The surface this binder covers lies at the C-terminal end of Curlin from Halomonas: two strands, the turn between them and the loop leading in. The binder, a 78-residue minibinder, pairs its third and fourth strands with those target strands. Every structure and binding outcome here comes from computer prediction, not measurement.

Target: MKTLMALGCIAFATGVSMTPTADAGDLHLESEFGQVSPSFVVNNLARTDQDGISHEANIFQSGQGQEALIVQRGYYNLAEIDQVGQQHDAAVLQAGGYLEASIAQSGYGHGATIEQRGVGKQASIVQSGVHGSASIMQVGSTRRAPVEVIQHSRGQAAIQVIQH

Starting binder: SEKLLVKDEDGNYLFEIEVDKKGNPTITLFDYDDKDDLFFLIKADNDEEKGILELKVKVKDKNGKIIKEVTLLIKKHN

Below, residues numbered above 140 belong to the target and all others to the binder. Each candidate is compared with the parent sequence, the best design so far.

In the starting binder, D31 forms a salt bridge with R144 and hydrogen-bonds to the backbone of A145, while F40 rests against A145 and V147. Would one anticipate weaker binding from D to G at position 31 together with F to L at position 40?

Prediction: Yes, weaker binding is anticipated. L40 keeps the same partners, but G31 only grazes R144. The lost charge pair or the smaller side chain at 40 could be responsible.

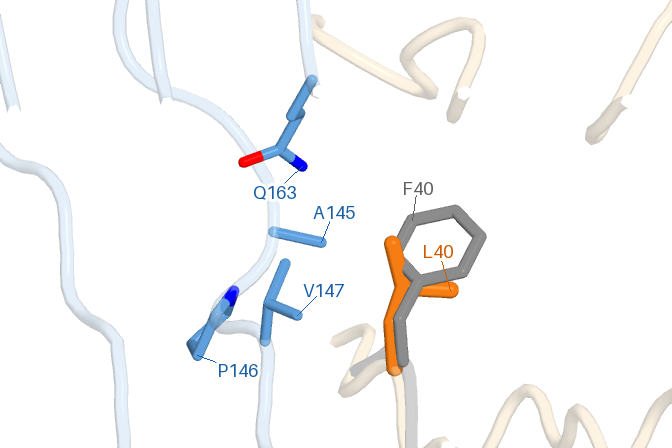
F to L at position 40 near target A145, P146, V147 and Q163, with the old side chain gray, the new one orange and target residues blue. The close-ups each come from a single predicted structure, whose polar contacts are dashed; the text follows the consensus of the predictions, so the two can differ.

F40 also pairs its backbone with P146 and E148. Does F to Q at position 40, alone, leave binding better or worse?

Prediction: Worse. Q40 keeps the backbone pairing and hydrogen-bonds to Q163, but no longer packs against A145 and V147. A polar bond seems a poor exchange for covering that nonpolar patch.

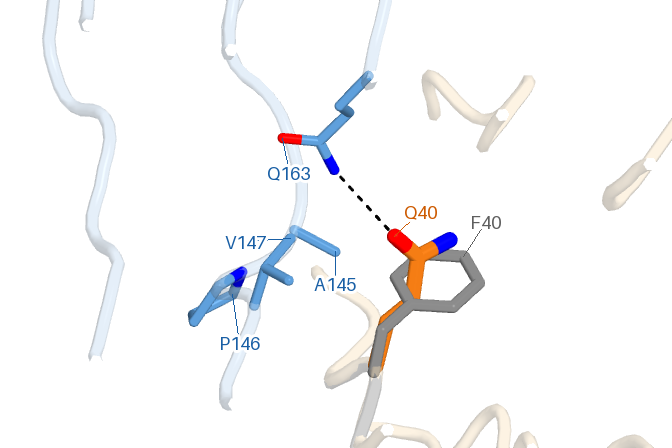
F to Q at position 40, with target A145, P146, V147 and Q163.

D31 holds R144, whereas K35, in the same binder loop, has no steady target contact. Where does a candidate with D to P at position 31 and K to E at position 35 stand?

Prediction: Ahead of the parent sequence, which it replaces. P31 lies against R144 and H164, while E35 takes over the salt bridge to R144 and the bond to A145's backbone. Proline may stiffen the loop, and glutamate suits an arginine neighbor better than lysine does, but neither mutation can be credited alone.

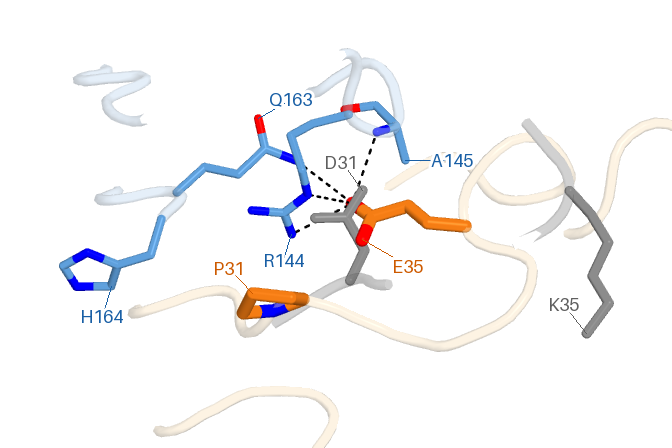
D to P at position 31 and K to E at position 35, with target R144, A145, Q163 and H164.

P25, in the third strand, touches I159 and pairs its backbone with Q160. Would one expect P to I at position 25 to weaken binding?

Prediction: Yes, weaker binding is expected. Unlike proline, isoleucine has a backbone NH, and it gains a bond to A158. However, N24 loses its own bond to A158, T26 leaves Q160 and I27 leaves I159. Proline may hold this stretch in a shape that suits its neighbors.

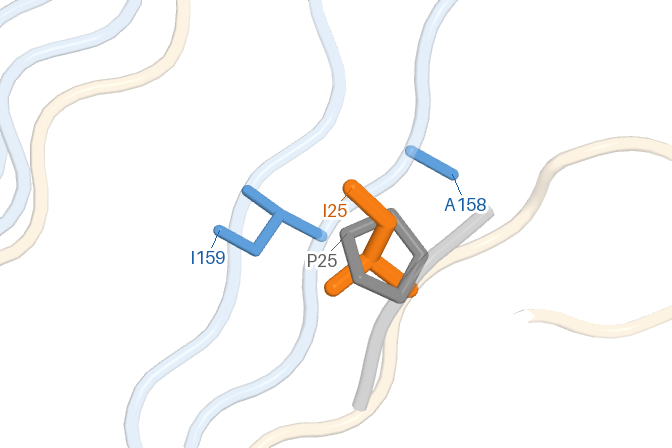
P to I at position 25, with target A158 and I159.

I42, in the fourth strand, packs against V149 and V161 and pairs with the backbone of E148 and I150. Is binding better or worse with I to V at position 42?

Prediction: Neither; it looks about equal, so the parent sequence stays. Valine keeps those contacts, probably because it too is branched and hydrophobic.

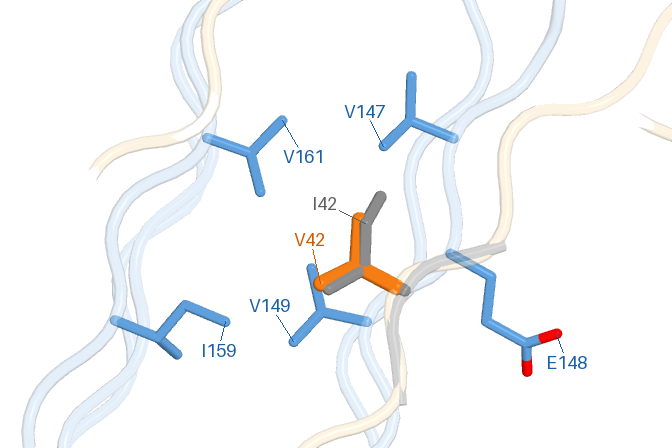
I to V at position 42, with target V147, V149, I159 and V161.

E49, in a binder loop, only brushes R154. Where does E to N at position 49 place the candidate?

Prediction: Level with the parent sequence, and not adopted. N49 has no steady target contact, suggesting that the glutamate contributes little.

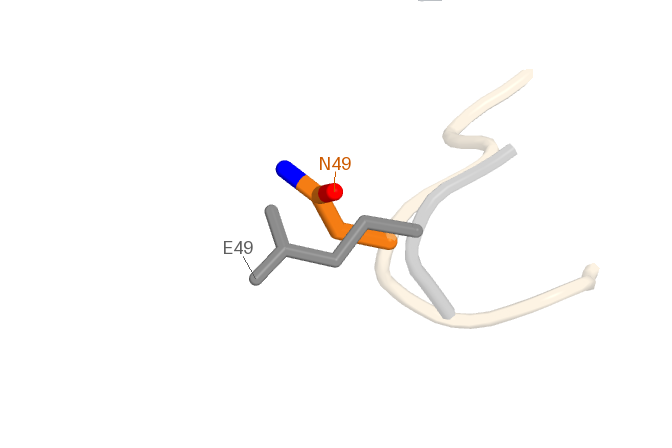
E to N at position 49, with no target residue close enough to draw.

L29 sits against V147, V161 and Q163. Would one anticipate poorer binding from L to F at position 29?

Prediction: No, comparable binding is anticipated, and leucine stays. F29 retains V161, Q163 and the backbone pairing but loses V147. The larger hydrophobic group appears to be tolerated without adding anything.

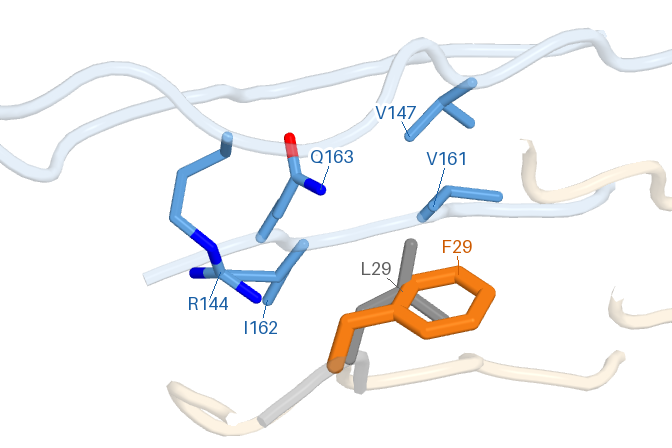
L to F at position 29, with target V147, V161, I162 and Q163.

E35 makes its salt bridge with R144 and bonds to A145's backbone. Does E to L at position 35 help or hurt binding?

Prediction: It hurts. L35 finds no steady partner, and P31 slips off R144. Leucine offers neither charge nor side-chain hydrogen bonds, which likely makes it a poor match for this polar loop.

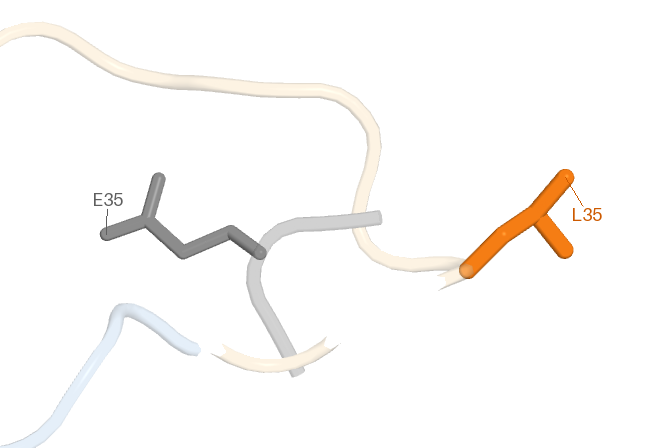
E to L at position 35, with the old binder laid onto the new pose and no target residue close enough to draw.

At the target's turn, N46 hydrogen-bonds to S153 and touches S153 and A157. How does N to Y at position 46 compare with the parent sequence?

Prediction: It comes out ahead and becomes the parent sequence. Y46 keeps the backbone pairing with H152 and R154 and trades S153 for packing across G155, Q156 and A157. Glycine leaves the turn's backbone exposed, and tyrosine's broad ring plausibly covers it well.

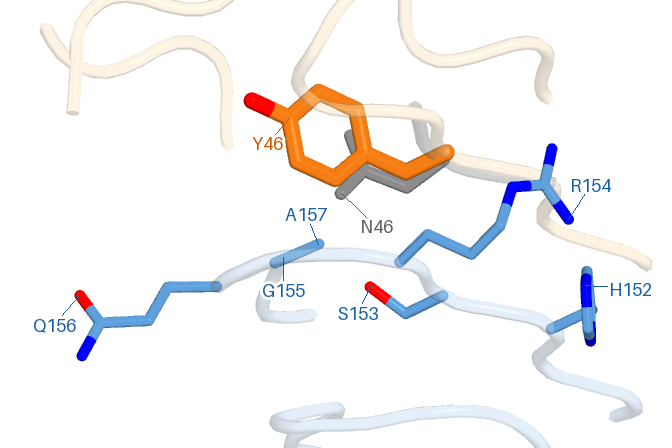
N to Y at position 46, with the target turn from H152 to A157.

I42 rests on V149 and V161, and the binder's terminal N78 bonds to Q156's backbone. Would one expect weaker binding from I to Y at position 42 plus N to H at position 78?

Prediction: Yes, far weaker binding is expected. The pose shifts, Y42 reaches V147 while L29 and F40 lose it, and H78 has no steady contact. Tyrosine may crowd its neighbors, though the mutation at 78 could share the blame.

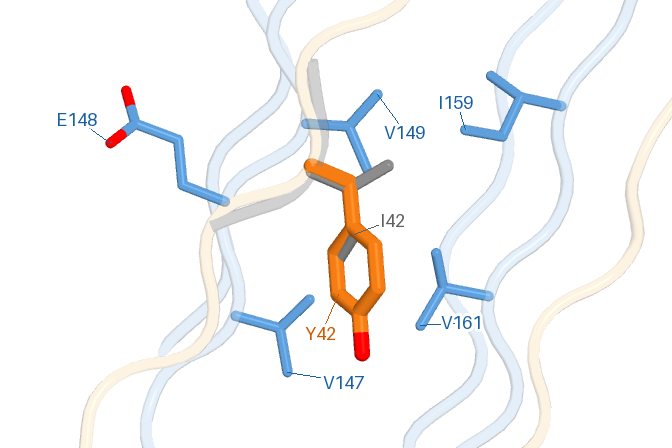
I to Y at position 42, with target V147, V149, I159 and V161.

Consider I42 and its valine partners again. Is binding better or worse with only I to N at position 42?

Prediction: Far worse. N42 still touches both valines and adds a bond to E148's backbone, but the pose shifts and D37 replaces E35 at R144. Burying a polar amide among hydrophobic side chains is probably costly.

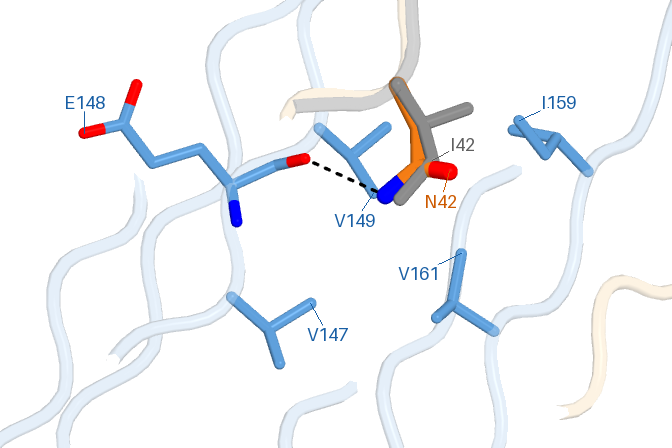
I to N at position 42, with the old binder laid onto the new pose near target V147, E148, V149 and V161.

F40 covers A145 and V147. Where does F to Y at position 40 leave the candidate?

Prediction: Level with the parent sequence, which keeps phenylalanine. Y40 makes the same contacts. Given the glutamine result, the ring seems to be what counts, with the hydroxyl making little difference.

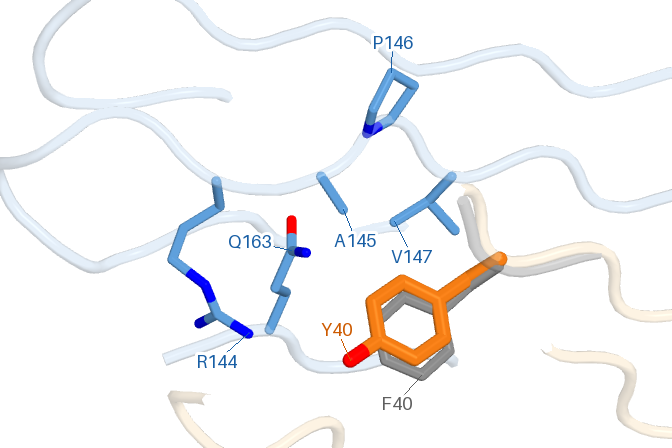
F to Y at position 40, with target R144, A145, V147 and Q163.

Y46 spans G155, Q156 and A157. Would one anticipate weaker binding from Y to H at position 46?

Prediction: Yes, much weaker binding is anticipated. H46 touches S153, G155 and A157 but not Q156. Farther away, I42 loses V161 and E35 loses its salt bridge. The smaller, more polar ring may seat poorly, although the local contacts hardly explain so large a drop.

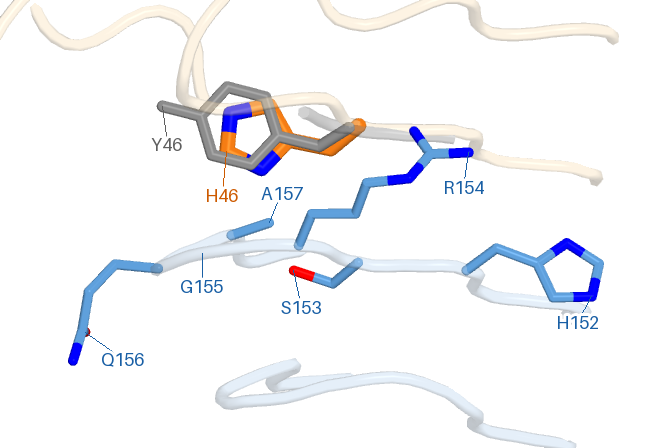
Y to H at position 46, with the target turn from H152 to A157.

Y32, beside P31 in the binder loop, has no steady target contact. Does Y to T at position 32 leave the binder with a stronger or a weaker hold on the target?

Prediction: Stronger, and the mutation is carried forward. T32 only skims A145, and E35 actually loses its salt bridge with R144, so these contacts do not explain the gain. A change in the loop's preferred shape is one possibility.

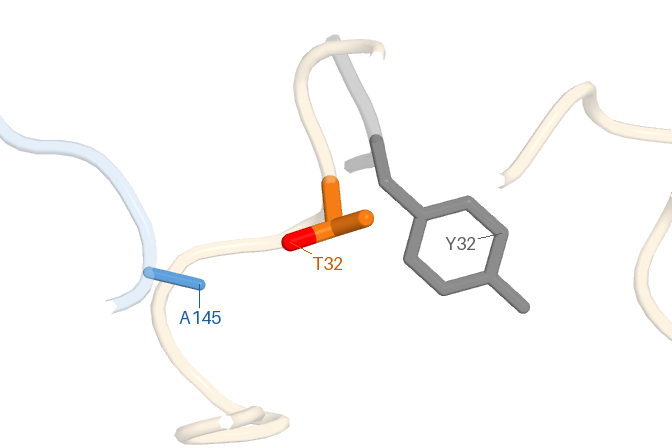
Y to T at position 32, with target A145.

I42 still lies against V149 and V161. Where does I to R at position 42 stand relative to the parent sequence?

Prediction: Far behind. No reliable bound arrangement emerges, so there are no new contacts to describe. A long, charged side chain probably cannot be accommodated on this hydrophobic patch.

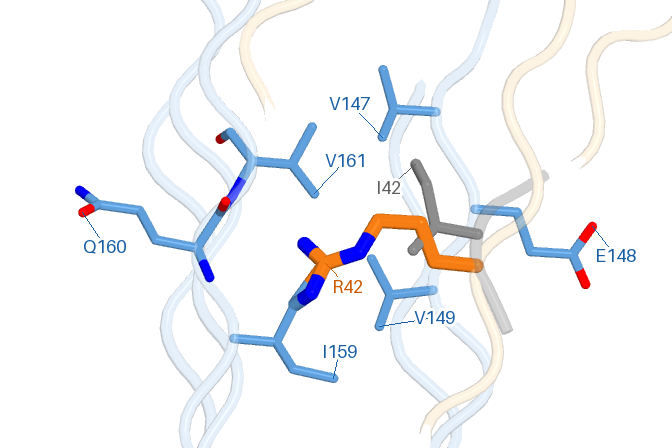
I to R at position 42, with target V147, V149, I159 and V161.

The best design overall carries D to P at position 31, Y to T at position 32, K to E at position 35 and N to Y at position 46. It is predicted to bind far better than the starting binder, with a confidently modelled interface.

Final binder: SEKLLVKDEDGNYLFEIEVDKKGNPTITLFPTDDEDDLFFLIKADYDEEKGILELKVKVKDKNGKIIKEVTLLIKKHN

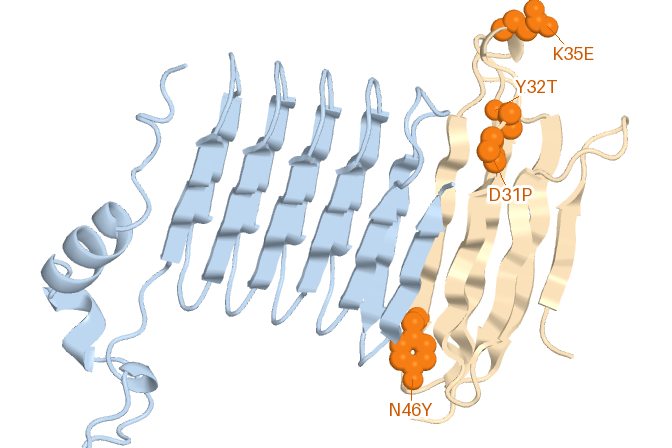
The final complex, with the target pale blue, the binder pale orange and side chains that differ from the start as orange spheres.

What does this target want from a binder? The predictions favor backbone pairing along both target strands, with I27, L29, F40 and I42 covering the hydrophobic face formed by V147, V149, I159 and V161. Position 42 looks the most demanding: isoleucine or valine fits, while polar, charged and probably bulky side chains should be avoided. Position 40 favors phenylalanine or tyrosine over glutamine, and position 29 accepts leucine or phenylalanine. Proline is preferred to isoleucine at 25, and tyrosine to asparagine or histidine at 46, against the target's turn.

At the edges, the predictions favor P31, T32 and E35 in the binder loop, and disfavor leucine at 35. Acidic side chains suit the nearby arginines, with D34 meeting R143 and D47 meeting R154 in the final model, though the bridge from E35 to R144 appears dispensable. Above all, the predictions argue against giving up hydrophobic packing for an extra hydrogen bond.